A helical minibinder against a Halorubrum vacuolatum universal stress protein

The target was a universal stress protein family protein from Halorubrum vacuolatum: MGGRAMSRTYFVPFDGSPLSRTALRRAGELAADETAVLAFIVVPHGNTSWARERDLLEPGEQYDADAIIEAAETAVSSIAPKATFEHAFVGKRSVSGRIAGVIRRRAAEADADIVFLGSENAGHIVTSVADVAPSVAATGSYDVYIARRSDPA

The starting design was a minibinder of 70 residues: HSASASAEASEEELDYYLQMFDGMLELLGFSDEDIFEFEMEFDEEFERLQGNMTMEDAMRFFLRFLERKQ

All structures and binding outcomes described here were computational estimates, and none was measured.

The site ran from a target strand (F89, V90) through a loop (G91 to V95) into a helix bearing R98, V102 and R105, with H45 alongside. From the binder's first helix, D15 and L18 met target R93, Q19 lay on V95, D22 on R98, and E26 paired with R105. From its second helix, D32, I35 and E39 surrounded target R98, while F36 covered the strand and M40 touched H45. Every edit was made to the binder, on the best design so far, called the parent.

The first trial, Q19->Y + E26->R + M40->L, was classed as reducing predicted affinity. Y19 still lay on target V95 and also reached G97, and L40 kept the contact with H45. R26, however, replaced a salt bridge to target R105 with two positive charges side by side, the likeliest cause of the loss.

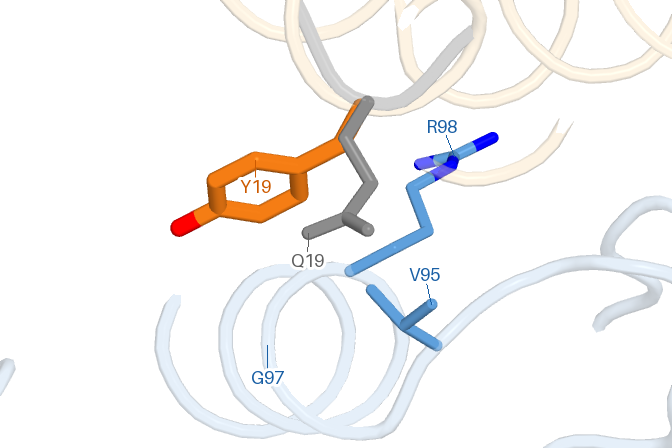
Q19->Y near target V95, G97 and R98, with the old binder laid onto the new pose, the old side chain gray, the new one orange and target residues blue. Dashes in these pictures mark polar contacts in a single prediction; the text goes by what most predictions agree on, which may be fewer bonds.

Following E11->N + D32->Y + M40->S, the binder was predicted to bind far more weakly, and it could not be placed reliably. D32 had bridged target R98 and R105, which a neutral tyrosine cannot do by charge, and serine offered less surface than methionine to target H45. Either loss may have contributed.

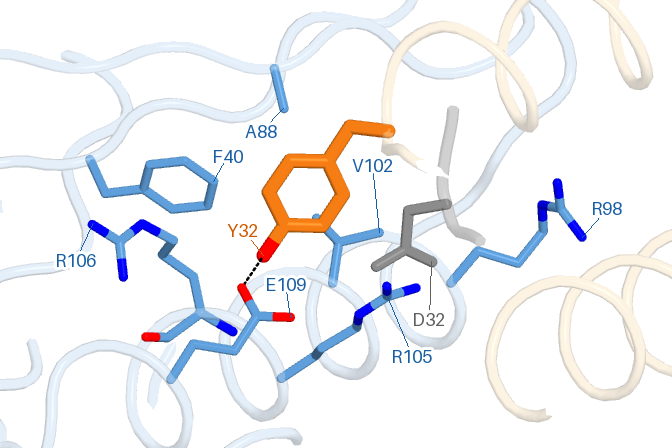
D32->Y with nearby target residues including R98, V102 and R105.

The computed binding call for E26->L + E39->H was a loss. L26 touched target R105 without pairing with its charge. H39 stayed against target G91 but gave up the glutamate's hydrogen bonds to the G91 backbone and S94, and its salt bridge to R98. Packing alone apparently did not replace these polar bonds.

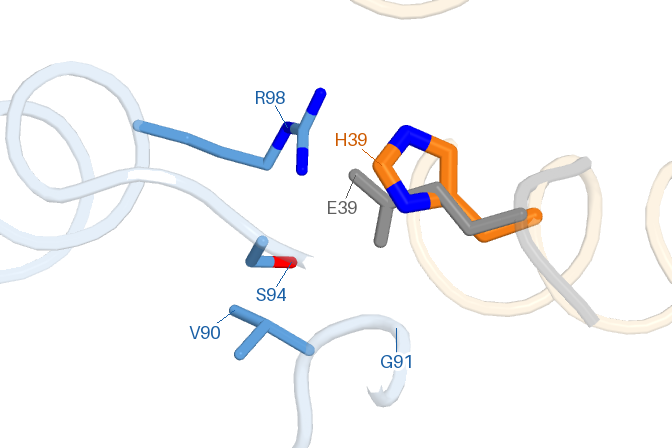
E39->H beside target V90, G91, S94 and R98.

For L18->F + E26->K + I35->L, the predicted verdict was strongly unfavorable, with no dependable model of the complex. Lysine reversed the charge facing target R105, while the other edits reshaped side chains that had rested on R93 and R98. Repulsion was plausible, but could not be separated from poor fit.

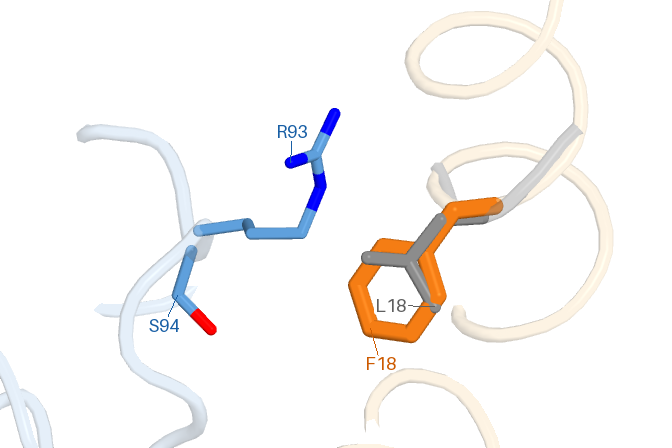
L18->F beside target R93 and S94, with the variant laid onto the earlier design's pose.

Calculations indicated that L14->A + E47->D favored complex formation. A14 only grazed target R93, and D47 lost the glutamate's faint contact with K92. Elsewhere, binder F46 came to rest on R93, perhaps because the smaller residue at position 14 left room around the arginine. This design became the parent.

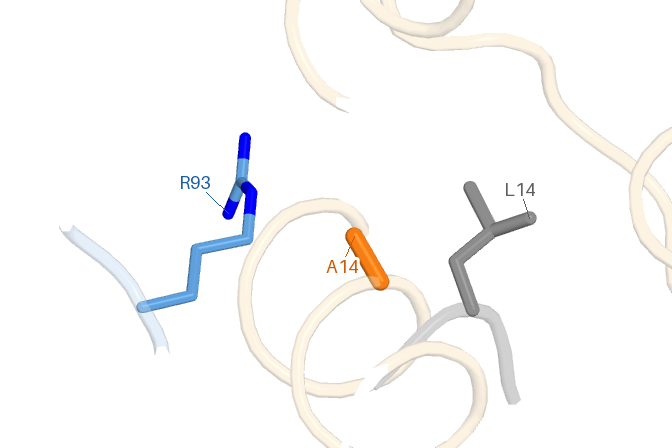
L14->A beside target R93.

D15->R + D32->I + F36->M made predicted binding far weaker and left the binder's position uncertain. The edits removed acidic partners of target R93, R98 and R105, put a positive charge where R93 had been, and replaced the ring over the strand with a flexible chain. Any of these could have been costly.

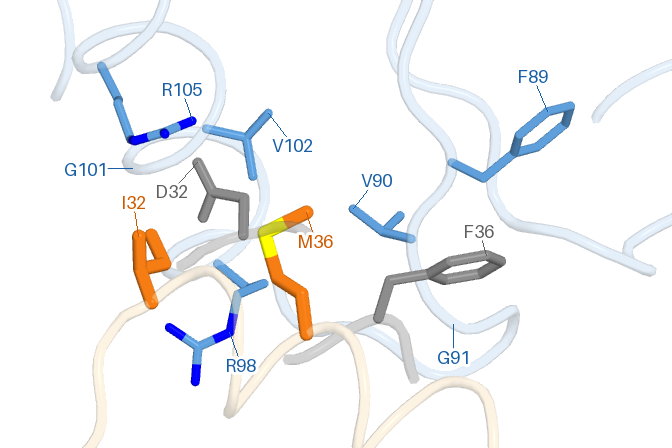
F36->M + D32->I with target residues including F89, V90, R98 and R105.

The variant F36->W + F42->Y + D43->H was classed as greatly reducing predicted affinity. W36 kept the phenylalanine's partners, target H45, F89, V90 and G91, and Y42 made no lasting contact. H43 lost the aspartate's salt bridge to target R93 and only brushed the loop. Although binder D15 gained packing on R93, L18 and F46 came away from it, and the D32 backbone lost its hydrogen bond to target R98. Much of the damage thus seemed to lie around R93.

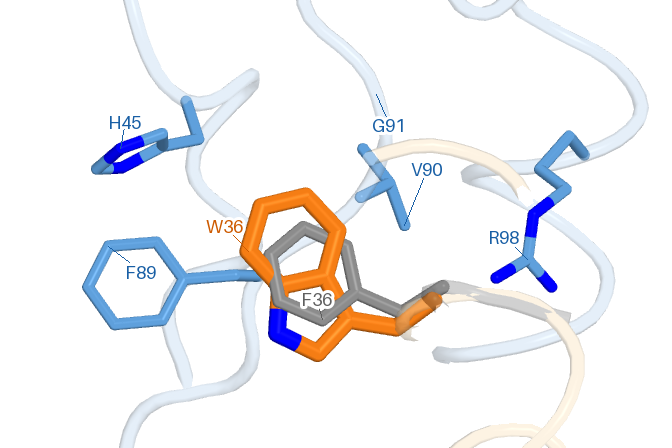
F36->W beside target H45, F89, V90, G91 and R98.

After D32->Q + F36->A, binding was expected to be much weaker, and no trustworthy arrangement emerged. Glutamine can form hydrogen bonds but lacks the charge that paired with target R98 and R105, and alanine is too small to cover the strand. The variant probably weakened two neighboring anchors at once.

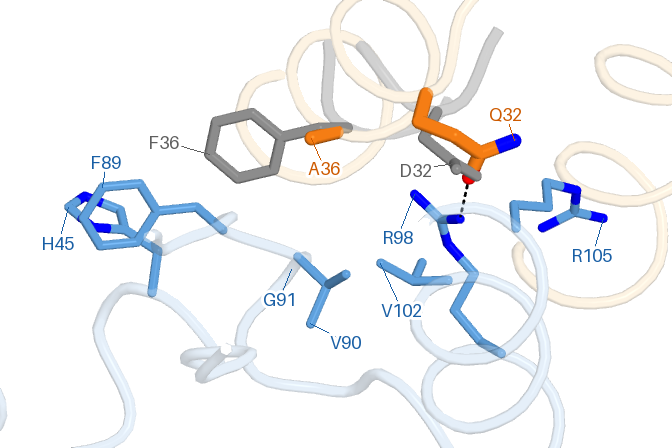
D32->Q + F36->A with target residues including H45, F89, R98 and R105.

The modelled call for L18->E + I35->Y + F42->Y was a large loss, without a settled binding position. An acid near target R93 might seem attractive, but arginine also has a hydrocarbon stem and a flat face for nonpolar partners. Losing the leucine there, or crowding target R98 with Y35, may have outweighed any charge benefit.

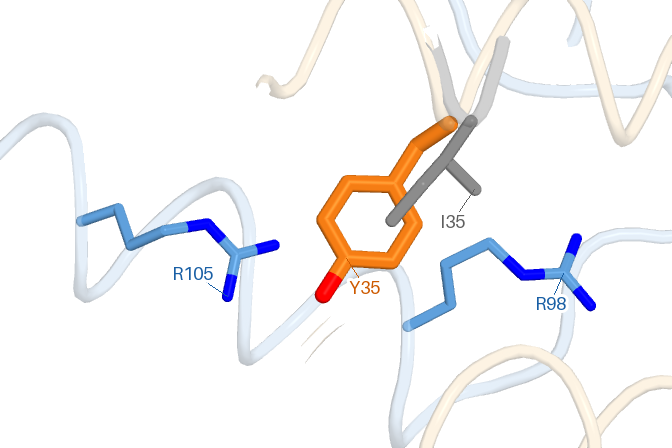
I35->Y beside target R98 and R105.

On E26->Q + E39->F + D43->N, the computed verdict was strongly unfavorable. The complex was too uncertain to read, but each edit removed an acid that had paired with a target arginine: R105, R98 and R93, respectively. The amides preserved approximate shape without charge, whereas phenylalanine also gave up hydrogen bonding.

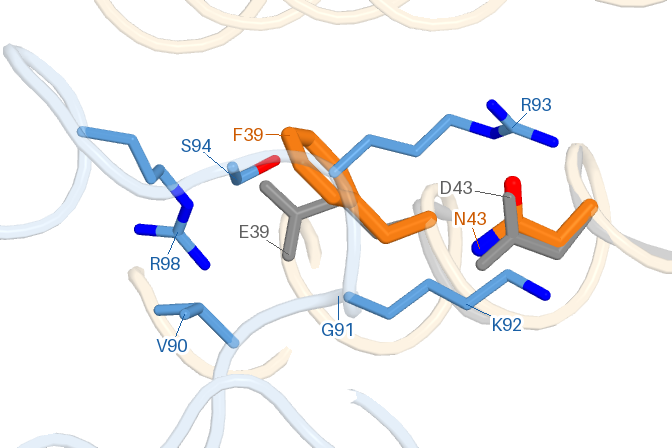
E39->F + D43->N near target V90 to S94 and R98, with the variant laid onto the earlier design's pose.

The calculations indicated that I35->W + F36->L + E39->F strongly disfavored complex formation, and they yielded no credible placement. Bulky rings replaced two residues that had flanked target R98, while the ring over the strand was removed. Added hydrophobic bulk appeared to be a poor substitute for the original fit and the bonds of E39.

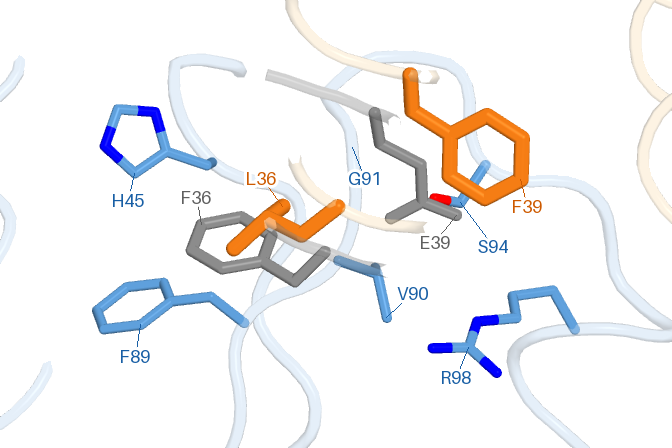
E39->F + F36->L with target residues including F89, G91, S94 and R98.

A14->Y + E39->D + F46->K made modelled binding much weaker. D39, shorter by one methylene, kept the hydrogen bond to target S94 but lost those links that glutamate had made to the G91 backbone and R98, although binder E26 picked up a salt bridge to R98. Y14 lay on target R93, while K46 left it and binder D43 lost its hold on K92 and R93. The contacts suggested that reach mattered as well as charge at position 39.

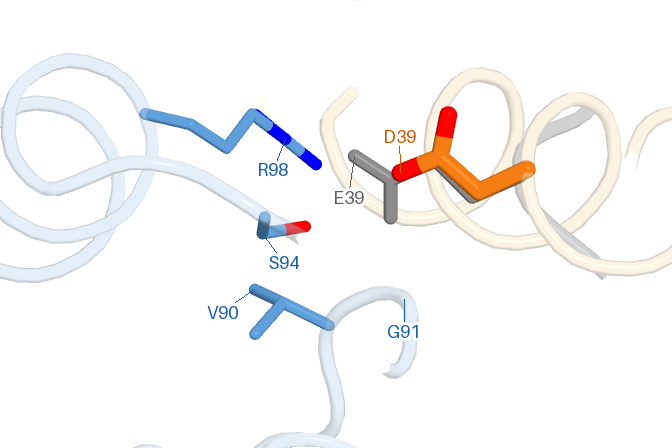
E39->D beside target V90, G91, S94 and R98.

The combination D15->S + D22->N + F36->Q was classed as lowering predicted affinity. S15 lost the salt bridge to target R93, N22 remained marginal near R98, and Q36 retained only F89 among the ring's partners. Binder D43 gained a hydrogen bond to the target K92 backbone, and D47 paired with K92 and R93, but these gains apparently did not compensate.

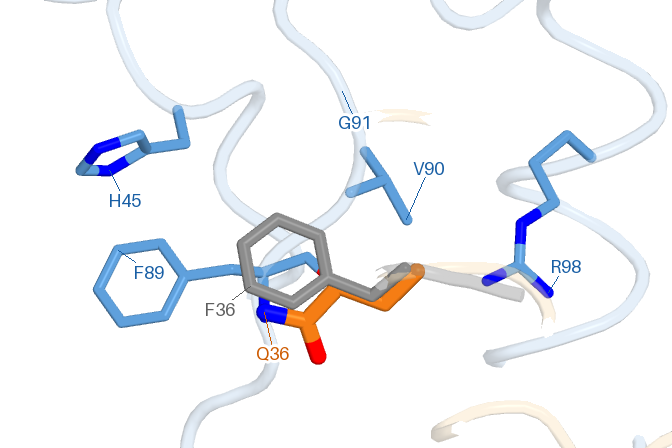
F36->Q beside target H45, F89, V90, G91 and R98.

Following L18->V + D22->S + F46->H, the binder was predicted to bind more strongly. V18 still rested on target R93, while H46 only skimmed it and S22 hardly reached R98. Around R93, binder D15 gained packing, the E11 backbone formed a hydrogen bond, and Q19 bonded to the arginine's backbone. Smaller side chains may have let the first helix settle against the loop, offsetting the loss of the D32 backbone bond to target R98. These edits were carried forward.

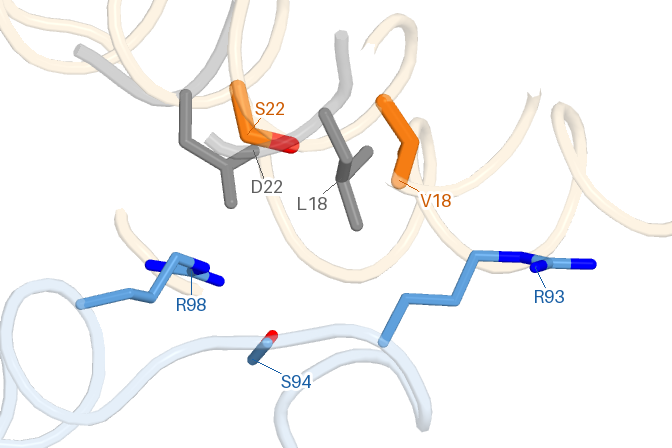
L18->V + D22->S beside target R93, S94 and R98.

The predicted binding call for S6->H + E13->H + Q19->N was a gain. Neither histidine made a lasting target contact. N19 kept the packing on target V95 and hydrogen-bonded to the backbones of both R93 and V95, where glutamine had bonded only to that of R93. A better fit of the shorter amide was the likeliest explanation, though it was not tested alone. This design became the parent.

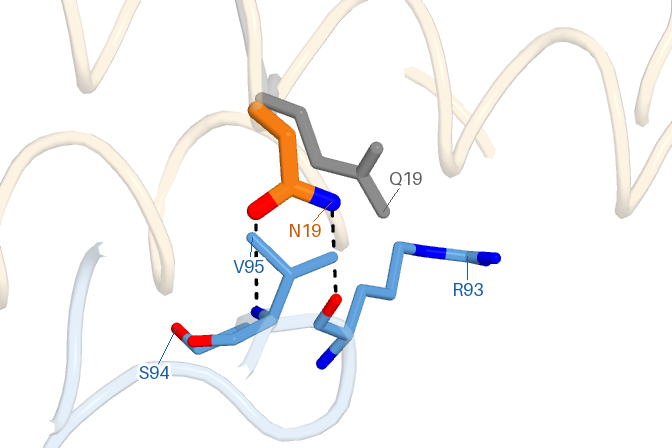
Q19->N beside target R93, S94 and V95.

For E11->F + E26->K + I35->R, the modelled verdict was strongly unfavorable, and the binder found no convincing position. In the parent, E11 and E26 formed salt bridges with target R93 and R105. Both acids were removed, and positive charges entered positions that had faced R105 and R98, probably adding repulsion.

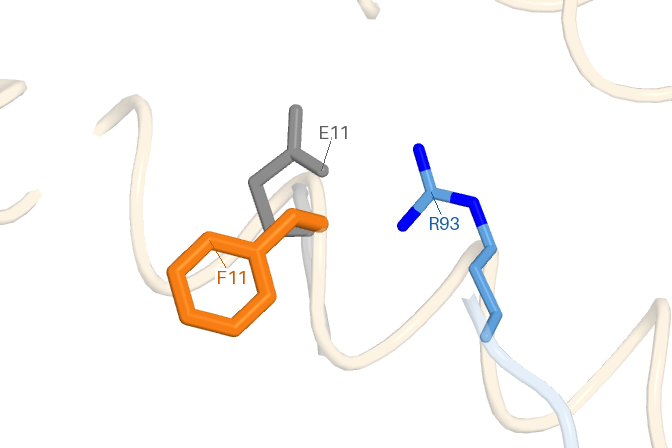
E11->F beside target R93, with the variant laid onto the earlier design's pose.

Calculations indicated that E11->Q + I35->Y + M40->H strongly disfavored the complex, leaving its geometry unresolved. Q11 lacked the charge that had paired with target R93, Y35 brought a larger side chain to the position facing R98, and H40 replaced the flexible methionine on H45. No reliable contacts showed which mattered most.

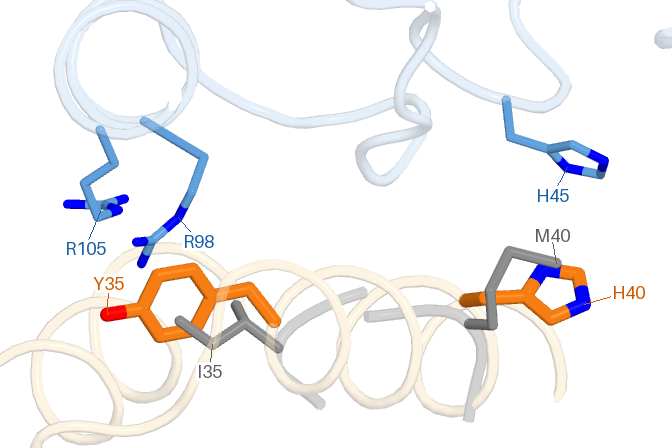
I35->Y + M40->H beside target H45, R98 and R105.

The best design, predicted to bind far better than the start and with a confidently modelled interface, carried S6->H + E13->H + L14->A + L18->V + Q19->N + D22->S + F46->H + E47->D: HSASAHAEASEEHADYYVNMFSGMLELLGFSDEDIFEFEMEFDEEHDRLQGNMTMEDAMRFFLRFLERKQ

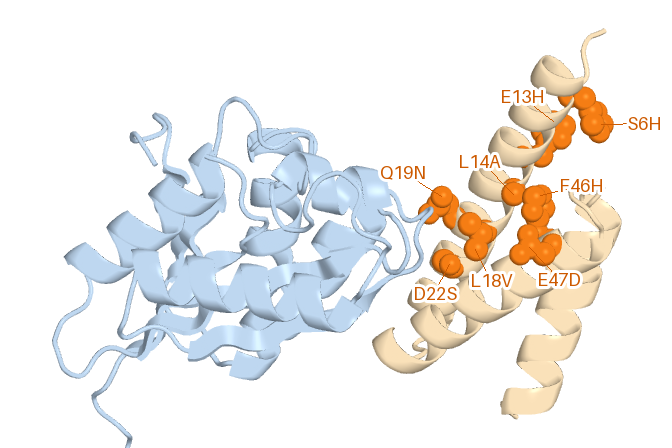
The final complex, with the target pale blue, the binder pale orange and side chains that differ from the start as orange spheres.

The predictions favored an acidic binder face matched to the target's arginines: E11, D15 and D43 for R93, E26 and D32 for R105, and D32 and E39 for R98. At position 39, only glutamate was seen to reach target G91, S94 and R98 together. Among these acids, the favored packing came from binder F36 over the strand, I35 on target R98 and M40 on H45. Along the target loop, the predictions preferred compact side chains at binder positions 14, 18 and 22, and an asparagine at 19 to bond with the backbone. Because edits came in groups, individual contributions remained inferences, but the predictions argued against neutralizing or reversing these acids, replacing F36, or adding bulk at position 35.